User: The target is an SCP2 domain-containing protein from a Thermoplasmata archaeon, and the binder is a nanobody.
Target sequence: MTVEEELALLVDRFNRRAETNPAVSDELSDLERTIRLRLTDEGTYAVDLRGGRLGGLRTSATGPADITITTDVATFHGLVRKDLGPMKAIFSQKLKIEGSLDDKLLFRRLL
Starting nanobody: EVQLVESGGGVVQPGGSLRLSCVASRITYGFDFMAWYRQTPGNQRDWLATINSDDSTDYADSVKGRFTVSRDNAKNTVYLQMNSLRPEDTALYYCRDAFIDYWGQGTLVTVSS

Folding the sequences together gives this model.
């Protein structure tokens, strides 16, 4: 699968979880955030959090973002396939999260 | 301001044991995902162990079976129990939160006869 297809899969997984757990979507319903994914060996993508859902997936996303996630394609594949846990990726410095403290804590809830 | 303070380091003989502590202050959201690292001079910090919100743990191969990470939520403290210490375990030891970009001063462990 391409990176774009895998990112769409992650967006769909989150949105299905939000549909089946209204507490999650209600908690996030008033927030609007842009999340950028930077792949050091490919390119940059973005999605938006709005109304408790993820959407607006776009490629070549160089605009402003509230949260920037930096990783490489191999790590990203491992995360999507669930061959690598997100905490292990963070602690092993294969995945970096940048943003304000509040926005990084918000991103923690999206995992 | 978030602060993580490592302690419990010292000088110990090979085969000995030490217990390190990592105390978190000014954290209102908890410390659900914590890890231990170590660093020798001239090298990057090496990941050793992780403890997750459900108390599940993971270890680097170099320490598996010898080191144990645990947590006491009432004290905002994470521990690293180190047994069967070897000279190559000599290093500066750090703890870290998954989401906070902060490194403390660390605690020095020296394993020497």
């Amino acid at each position: 699968m391409t990176v774009e297809e895998e990112l769409a899969l992650l967006v769909d997984r989150f949105n299905r979880r939000a549909e089946t757990n209204p507490a999650v979507s209600d908690e996030l319903s008033d927030l609007e955030r842009t999340i950028r994914l930077r792949l050091t060996d490919e390119g940059t993508y973005a999605v938006d959090l709005r109304g408790g859902r993820l959407g607006g997936l776009r490629t070549s996303a160089t605009g402003p973002a509230d949260i920037t996630i930096t990783t490489d394609v191999a790590t990203f594949h491992g995360l999507v396939r669930k061959d690598l846990g997100p905490m292990k990726a963070i602690f092993s410095q294969k995945l970096k999260i940048e943003g304000s403290l509040d926005d990084k804590l918000l991103f923690r809830r999206l995992l | 301001e978030v602060q993580l303070v490592e302690s419990g380091g010292g000088v110990v003989q090979p085969g000995g044991s030490l217990r390190l502590s990592c105390v978190a202050s000014r954290i209102t959201y908890g410390f659900d995902f914590m890890a231990w690292y170590r660093q020798t001079p001239g090298n990057q910090r090496d990941w050793l162990a992780t403890i997750n919100s459900d108390d599940s743990t993971d270890y680097a191969d170099s320490v598996k079976g010898r080191f144990t990470v645990s947590r006491d939520n009432a004290k905002n403290t994470v521990y690293l129990q180190m047994n069967s210490l070897r000279p190559e375990d000599t290093a500066l030891y750090y703890c870290r939160d998954a989401f906070i970009d902060y490194w403390g001063q660390g605690t020095l462990v020296t394993v020497s006869s």
Where is the site?

Model: It is mostly helical, spanning target residues P86 to F91 and L101 to R108, with I97 from a strand and G85 and L111 from loops. Numbering is sequential along each chain, not an antibody scheme. Every structure and binding effect here is a computed prediction, not a measurement.

User: With the start as the working design, what does F99T+D101R do?

Model: It is predicted to bind more weakly. In CDR3, F99 originally rests against target M87, I90, I97, R108 and L111, while D101 grazes target K104. The variant has no reliable pose, so losing the ring and adding positive charge are only possible causes.

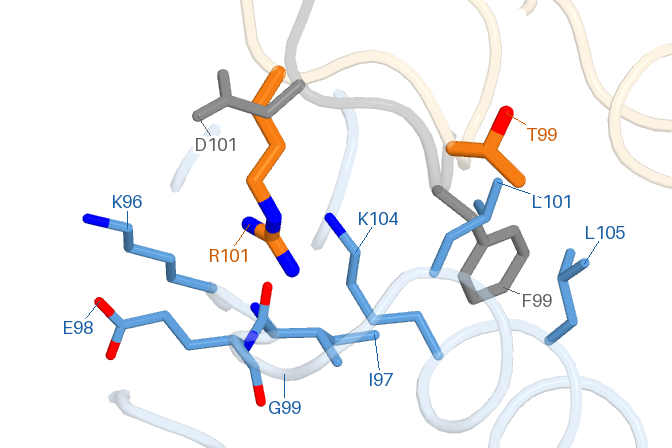
F99T+D101R overlaid on the earlier pose near target I97, L101 and K104, with old side chains gray, new ones orange and target residues blue. Each close-up shows one of several predicted models, with close polar atoms joined by dashes; a bond that most other predictions lack is treated as absent in the text.

User: What about D58E?

Model: Predicted binding is about the same. This CDR2 residue keeps its salt bridge to target K88 and adds some packing, suggesting that either acid can reach the lysine. The working design keeps D58.

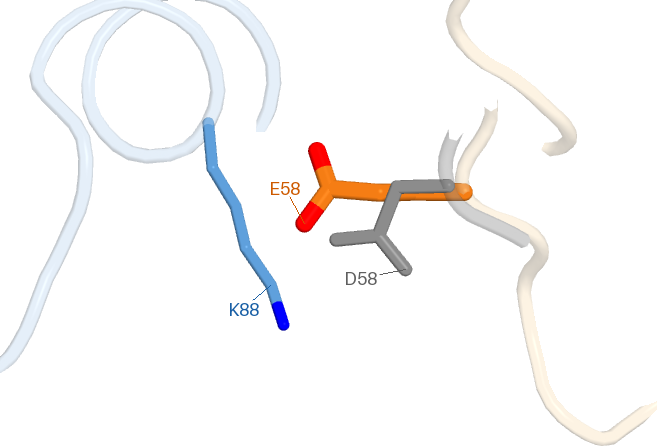
D58E beside target K88.

User: And Y29F+D58Y+F99W?

Model: That design is predicted to bind more weakly. It alters CDR1's Y29, which lies against target L105, removes the acid facing target K88 and enlarges the ring at 99. Its placement is too uncertain to tell which matters.

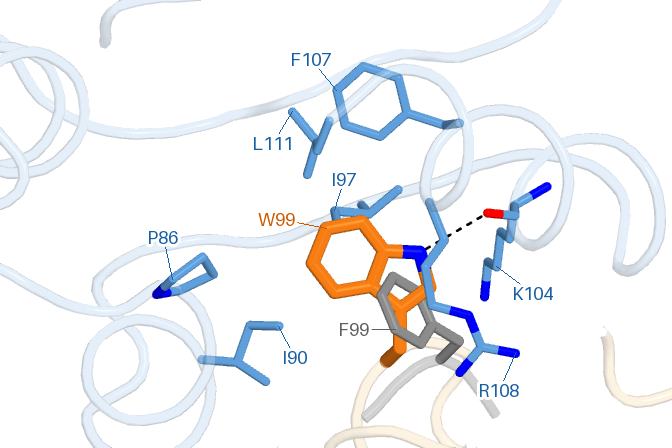
F99W among target I90, I97, F107 and R108.

User: How does Y29F+N52L+D101E fare?

Model: Little difference in binding is predicted, though without a trustworthy pose this is doubtful. Originally, CDR2's N52 only brushes target M87, as D101 does target K104. The working design stays.

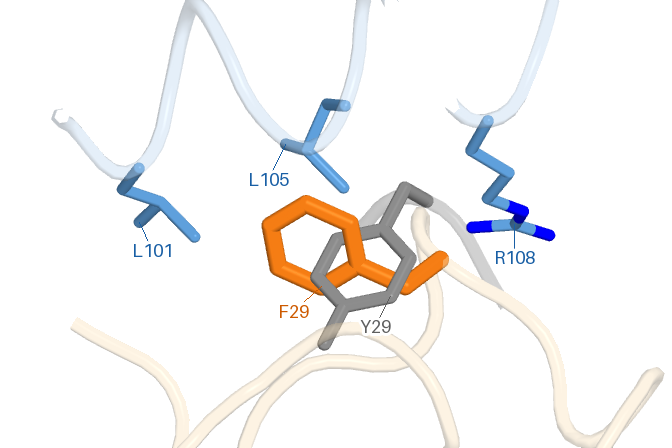
Y29F near target L101, L105 and R108.

User: What happens with F33Y+T50N+I51F?

Model: It is predicted to bind more tightly and becomes the working design. In CDR1, residue 33 moves from target M87, F91 and R108 to P86, M87 and I90. In CDR2, N50 adds target M87 to the F91 contact, and F51 just reaches M87.

The pose shifts. Binder D97 gains a salt bridge to target R108, I100 a backbone hydrogen bond to target K104, and F99 trades target M87 and I90 for F107. Framework Y37 loses its hydrogen bond to target F91's backbone. The new seating may explain the gain, but no single change can be credited.

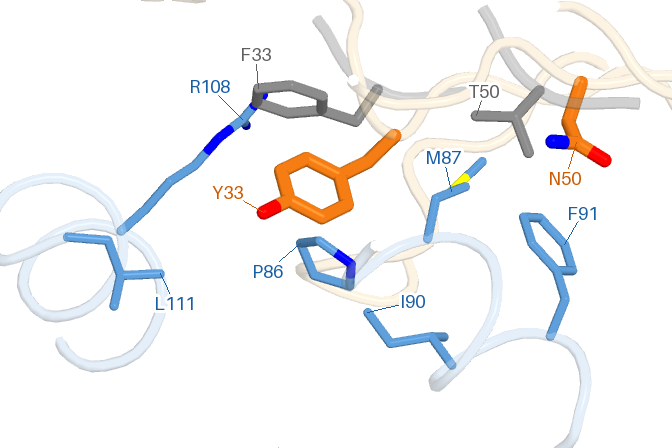
F33Y+T50N near target P86, M87, I90 and F91.

User: What does D101R do alone?

Model: Much weaker binding is predicted. The aspartate lies at the edge of target K104, so arginine plausibly brings repulsion, although no dependable pose confirms this.

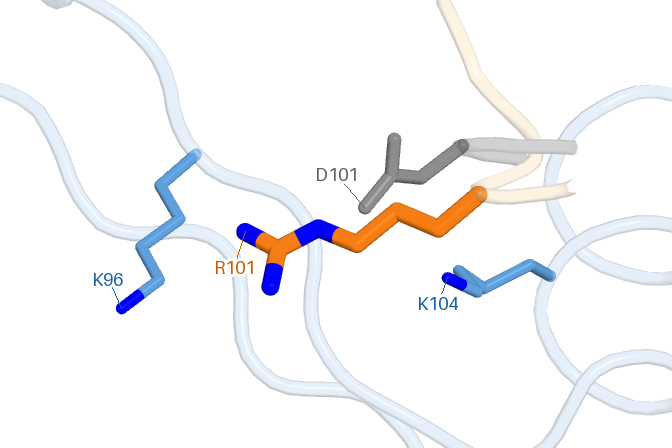
D101R overlaid on the earlier pose near target K96 and K104.

User: And Y29D?

Model: The design is predicted to bind much more tightly, and D29 is carried forward. The tyrosine only skims target R109, and the aspartate lightly touches R108 and R109. Such slight contacts hardly explain the gain, but an acid near arginines may benefit from attraction even without a salt bridge.

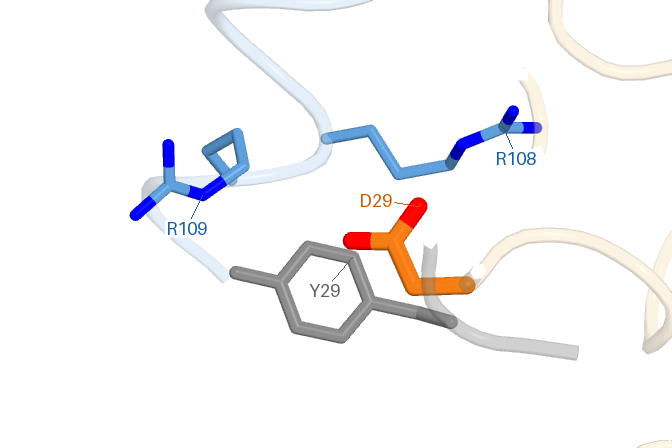
Y29D beside target R108 and R109.

User: What about I27V+D58A?

Model: This pair is predicted to bind much more weakly. CDR1's residue 27 grazes target R108 either way, but alanine cannot form the salt bridge to target K88, and binder A98 loses target M87. The missing bridge is the likelier cause, though it is not isolated.

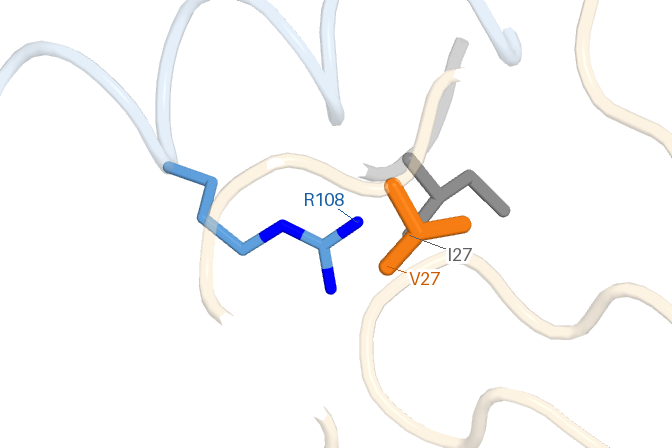
I27V beside target R108.

User: How does Y33F+F51I+I100S do?

Model: Predicted binding is far weaker. Residue 33 swaps target P86 for F91, and 51 leaves M87. In CDR3, serine loses isoleucine's packing on target L101, K104 and L105, along with the backbone hydrogen bond. The pose shifts, restoring Y37's hydrogen bond but breaking D97's bridge to target R108. A small polar side chain probably covers those leucines poorly, though the reversions may contribute.

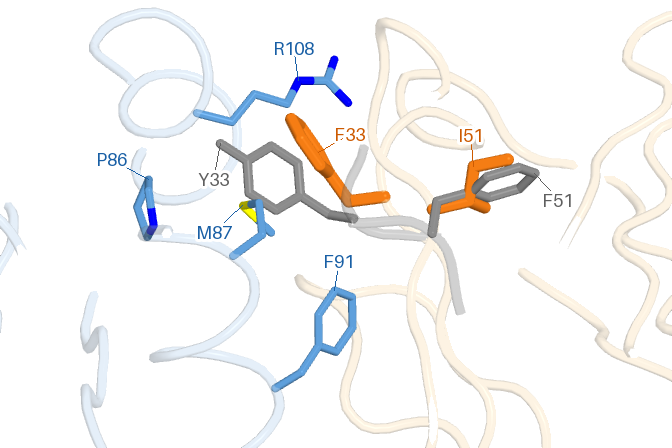
Y33F+F51I near target P86, M87, F91 and R108.

User: And F51N+D58S+F99L?

Model: It too is predicted to bind much more weakly. Residues 51 and 58 lose their contacts, including the bridge to target K88. L99 lies on target K104, L105 and R108, abandoning the ring's hydrophobic partners I97, F107 and L111. The pose moves and binder D97's bridge also goes, so several losses may add up.

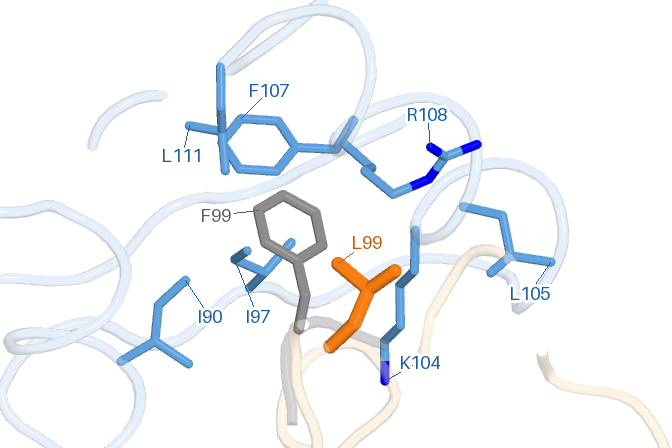
F99L among target I97, K104, L105, F107 and R108.

User: What comes of R26S+N50S?

Model: Much weaker binding is expected. CDR1's residue 26 loses faint contacts with target D102 and L105. S50 keeps target F91 but loses M87, and binder Y33 leaves target P86. Shorter side chains may cover less surface, but these modest losses do not clearly explain so large a drop.

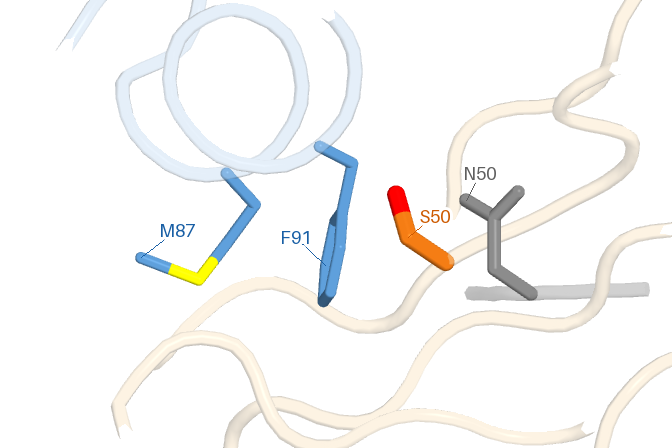
N50S near target M87 and F91.

User: What about F31L+S53D?

Model: The pair is predicted to bind much more tightly and joins the working design. CDR1's residue 31 has no steady contact before or after. In CDR2, S53 merely brushes target G85 and P86, whereas D53 packs against G85 and M87 and hydrogen-bonds to the backbone of M87 and K88. A carboxylate suits the exposed backbone NH groups at a helix's start, making D53 the likelier contributor, though it is not tested alone.

Binder Y33 and F99 also gain target I90, and D32 gains target M87, while N50 loses M87 and Y33 loses P86.

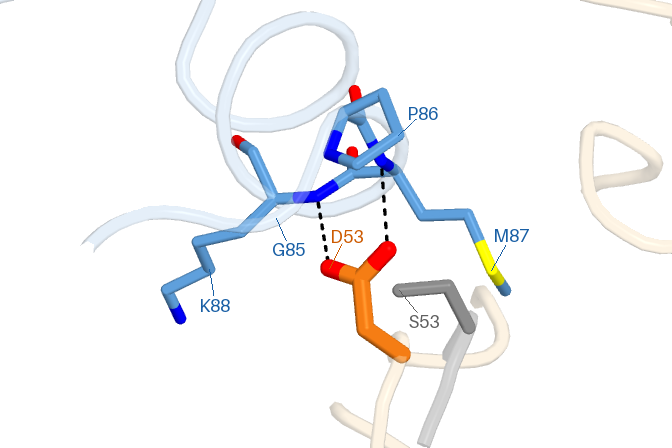
S53D beside target G85, P86, M87 and K88.

User: And D29N+F99H+I100L?

Model: It is predicted to bind far more weakly, in a shifted pose. N29 still grazes target R108 but has no charge. H99 touches only target L105 and R108, losing I90, I97, F107 and L111. L100 keeps the target leucines and the backbone hydrogen bond, so the lost charge and hydrophobic packing seem more likely causes.

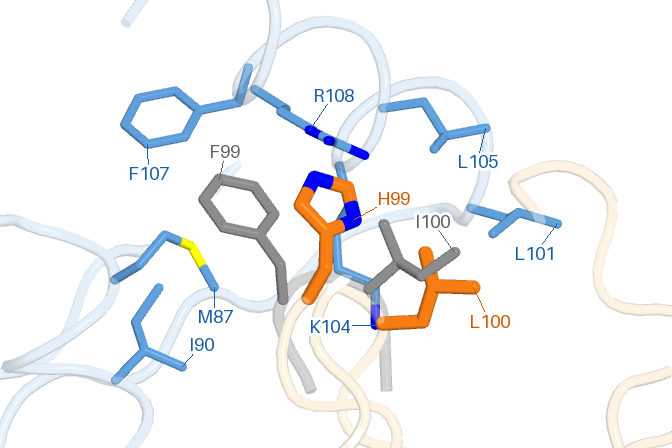
F99H+I100L near target I90, L101, K104, L105 and R108.

User: What does F99Y do?

Model: Weaker binding is predicted. Tyrosine gains a hydrogen bond to target R108's backbone and contact with K104, and keeps I97, but loses I90, F107 and L111. Binder Y102 also leaves target L101. The polar bond apparently does not repay the lost packing.

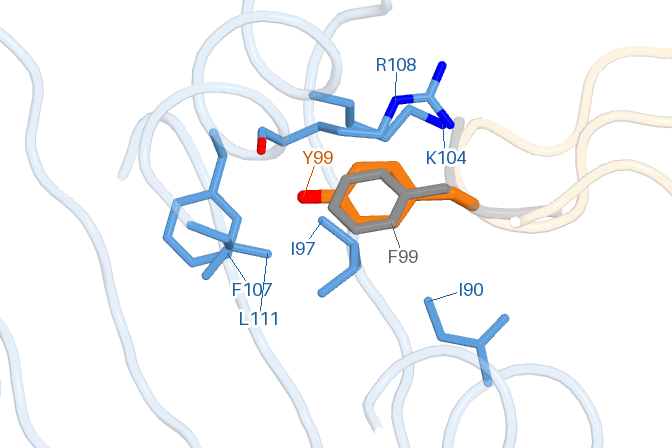
F99Y among target I90, I97, K104, F107 and R108.

User: How about D29Y+N50T?

Model: This design is predicted to bind much more weakly. Y29 lies against target L105, R108 and R109, touching more than aspartate does, while T50 only skims target M87 and F91. Binder F99 loses target I90. The result fits charge mattering more than bulk at 29, though T50 may share the cost.

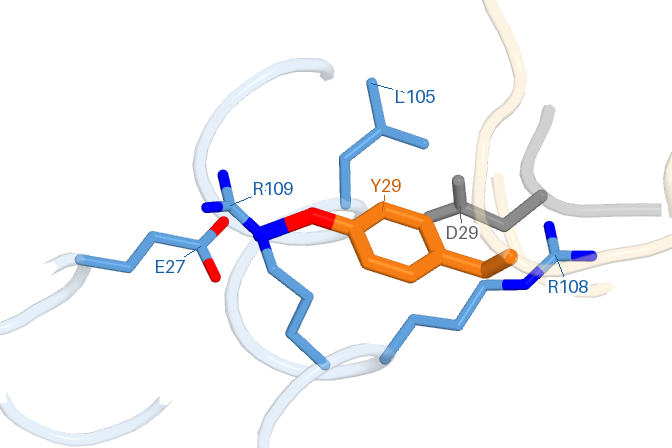
D29Y near target L105, R108 and R109.

User: And D29F+A98W?

Model: Predicted binding is much weaker. The acid near target R108 disappears, and CDR3's small A98, which sits against target F91, becomes bulky. Crowding is plausible, but the pose is too uncertain to show it.

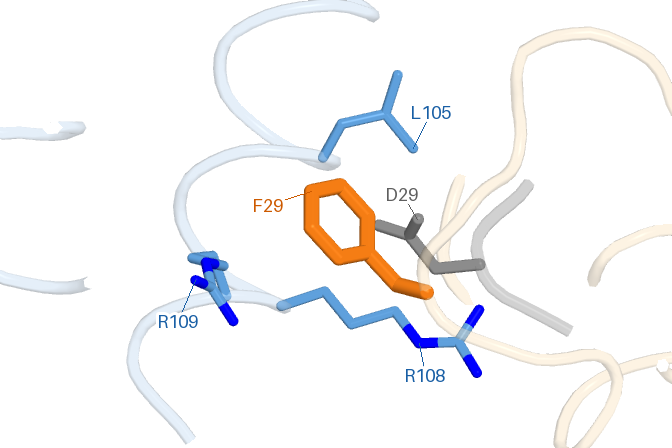
D29F near target L105, R108 and R109.

User: What about F99W?

Model: It is predicted to bind more weakly. Tryptophan retains target I97, F107, R108 and L111 and adds packing and a backbone hydrogen bond with K104, but loses I90. As with tyrosine, a larger ring may fit less well despite the extra bond.

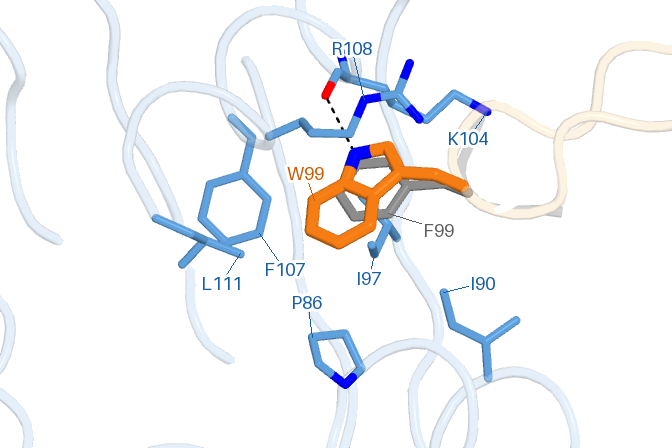
F99W among target I90, I97, K104, F107 and L111.

User: Which design is best overall?

Model: The one carrying Y29D+F31L+F33Y+T50N+I51F+S53D. It is predicted to bind much more tightly than the start, with a confidently modelled interface.
Final nanobody: EVQLVESGGGVVQPGGSLRLSCVASRITDGLDYMAWYRQTPGNQRDWLANFNDDDSTDYADSVKGRFTVSRDNAKNTVYLQMNSLRPEDTALYYCRDAFIDYWGQGTLVTVSS

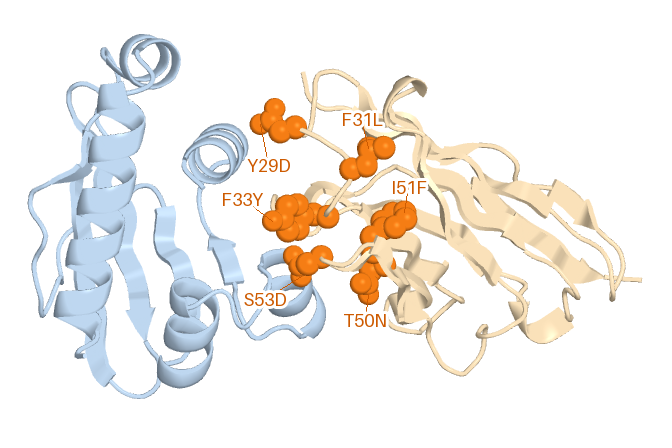
The final complex, with the target pale blue, the binder pale orange and side chains that differ from the start as orange spheres.

User: So what does this target want from a binder?

Model: The predictions favor hydrophobic packing bordered by acids. Phenylalanine at binder 99 covers target I90, I97, F107 and L111, and I100 covers target L101 and L105. Y33 lies against target M87 and I90, while A35, N50 and A98 meet target F91.

Around these, the predictions favor aspartate at 29 near target R108 and R109, at 53 against the backbone of target M87 and K88, and at 97 bridging to target R108. Either acid serves at 58, opposite target K88.

They disfavor arginine at 101, tyrosine or tryptophan at 99, and restoring tyrosine at 29. From combined changes only, they also argue against neutral residues at 58, smaller ones at 99, serine at 100 and bulk at 98.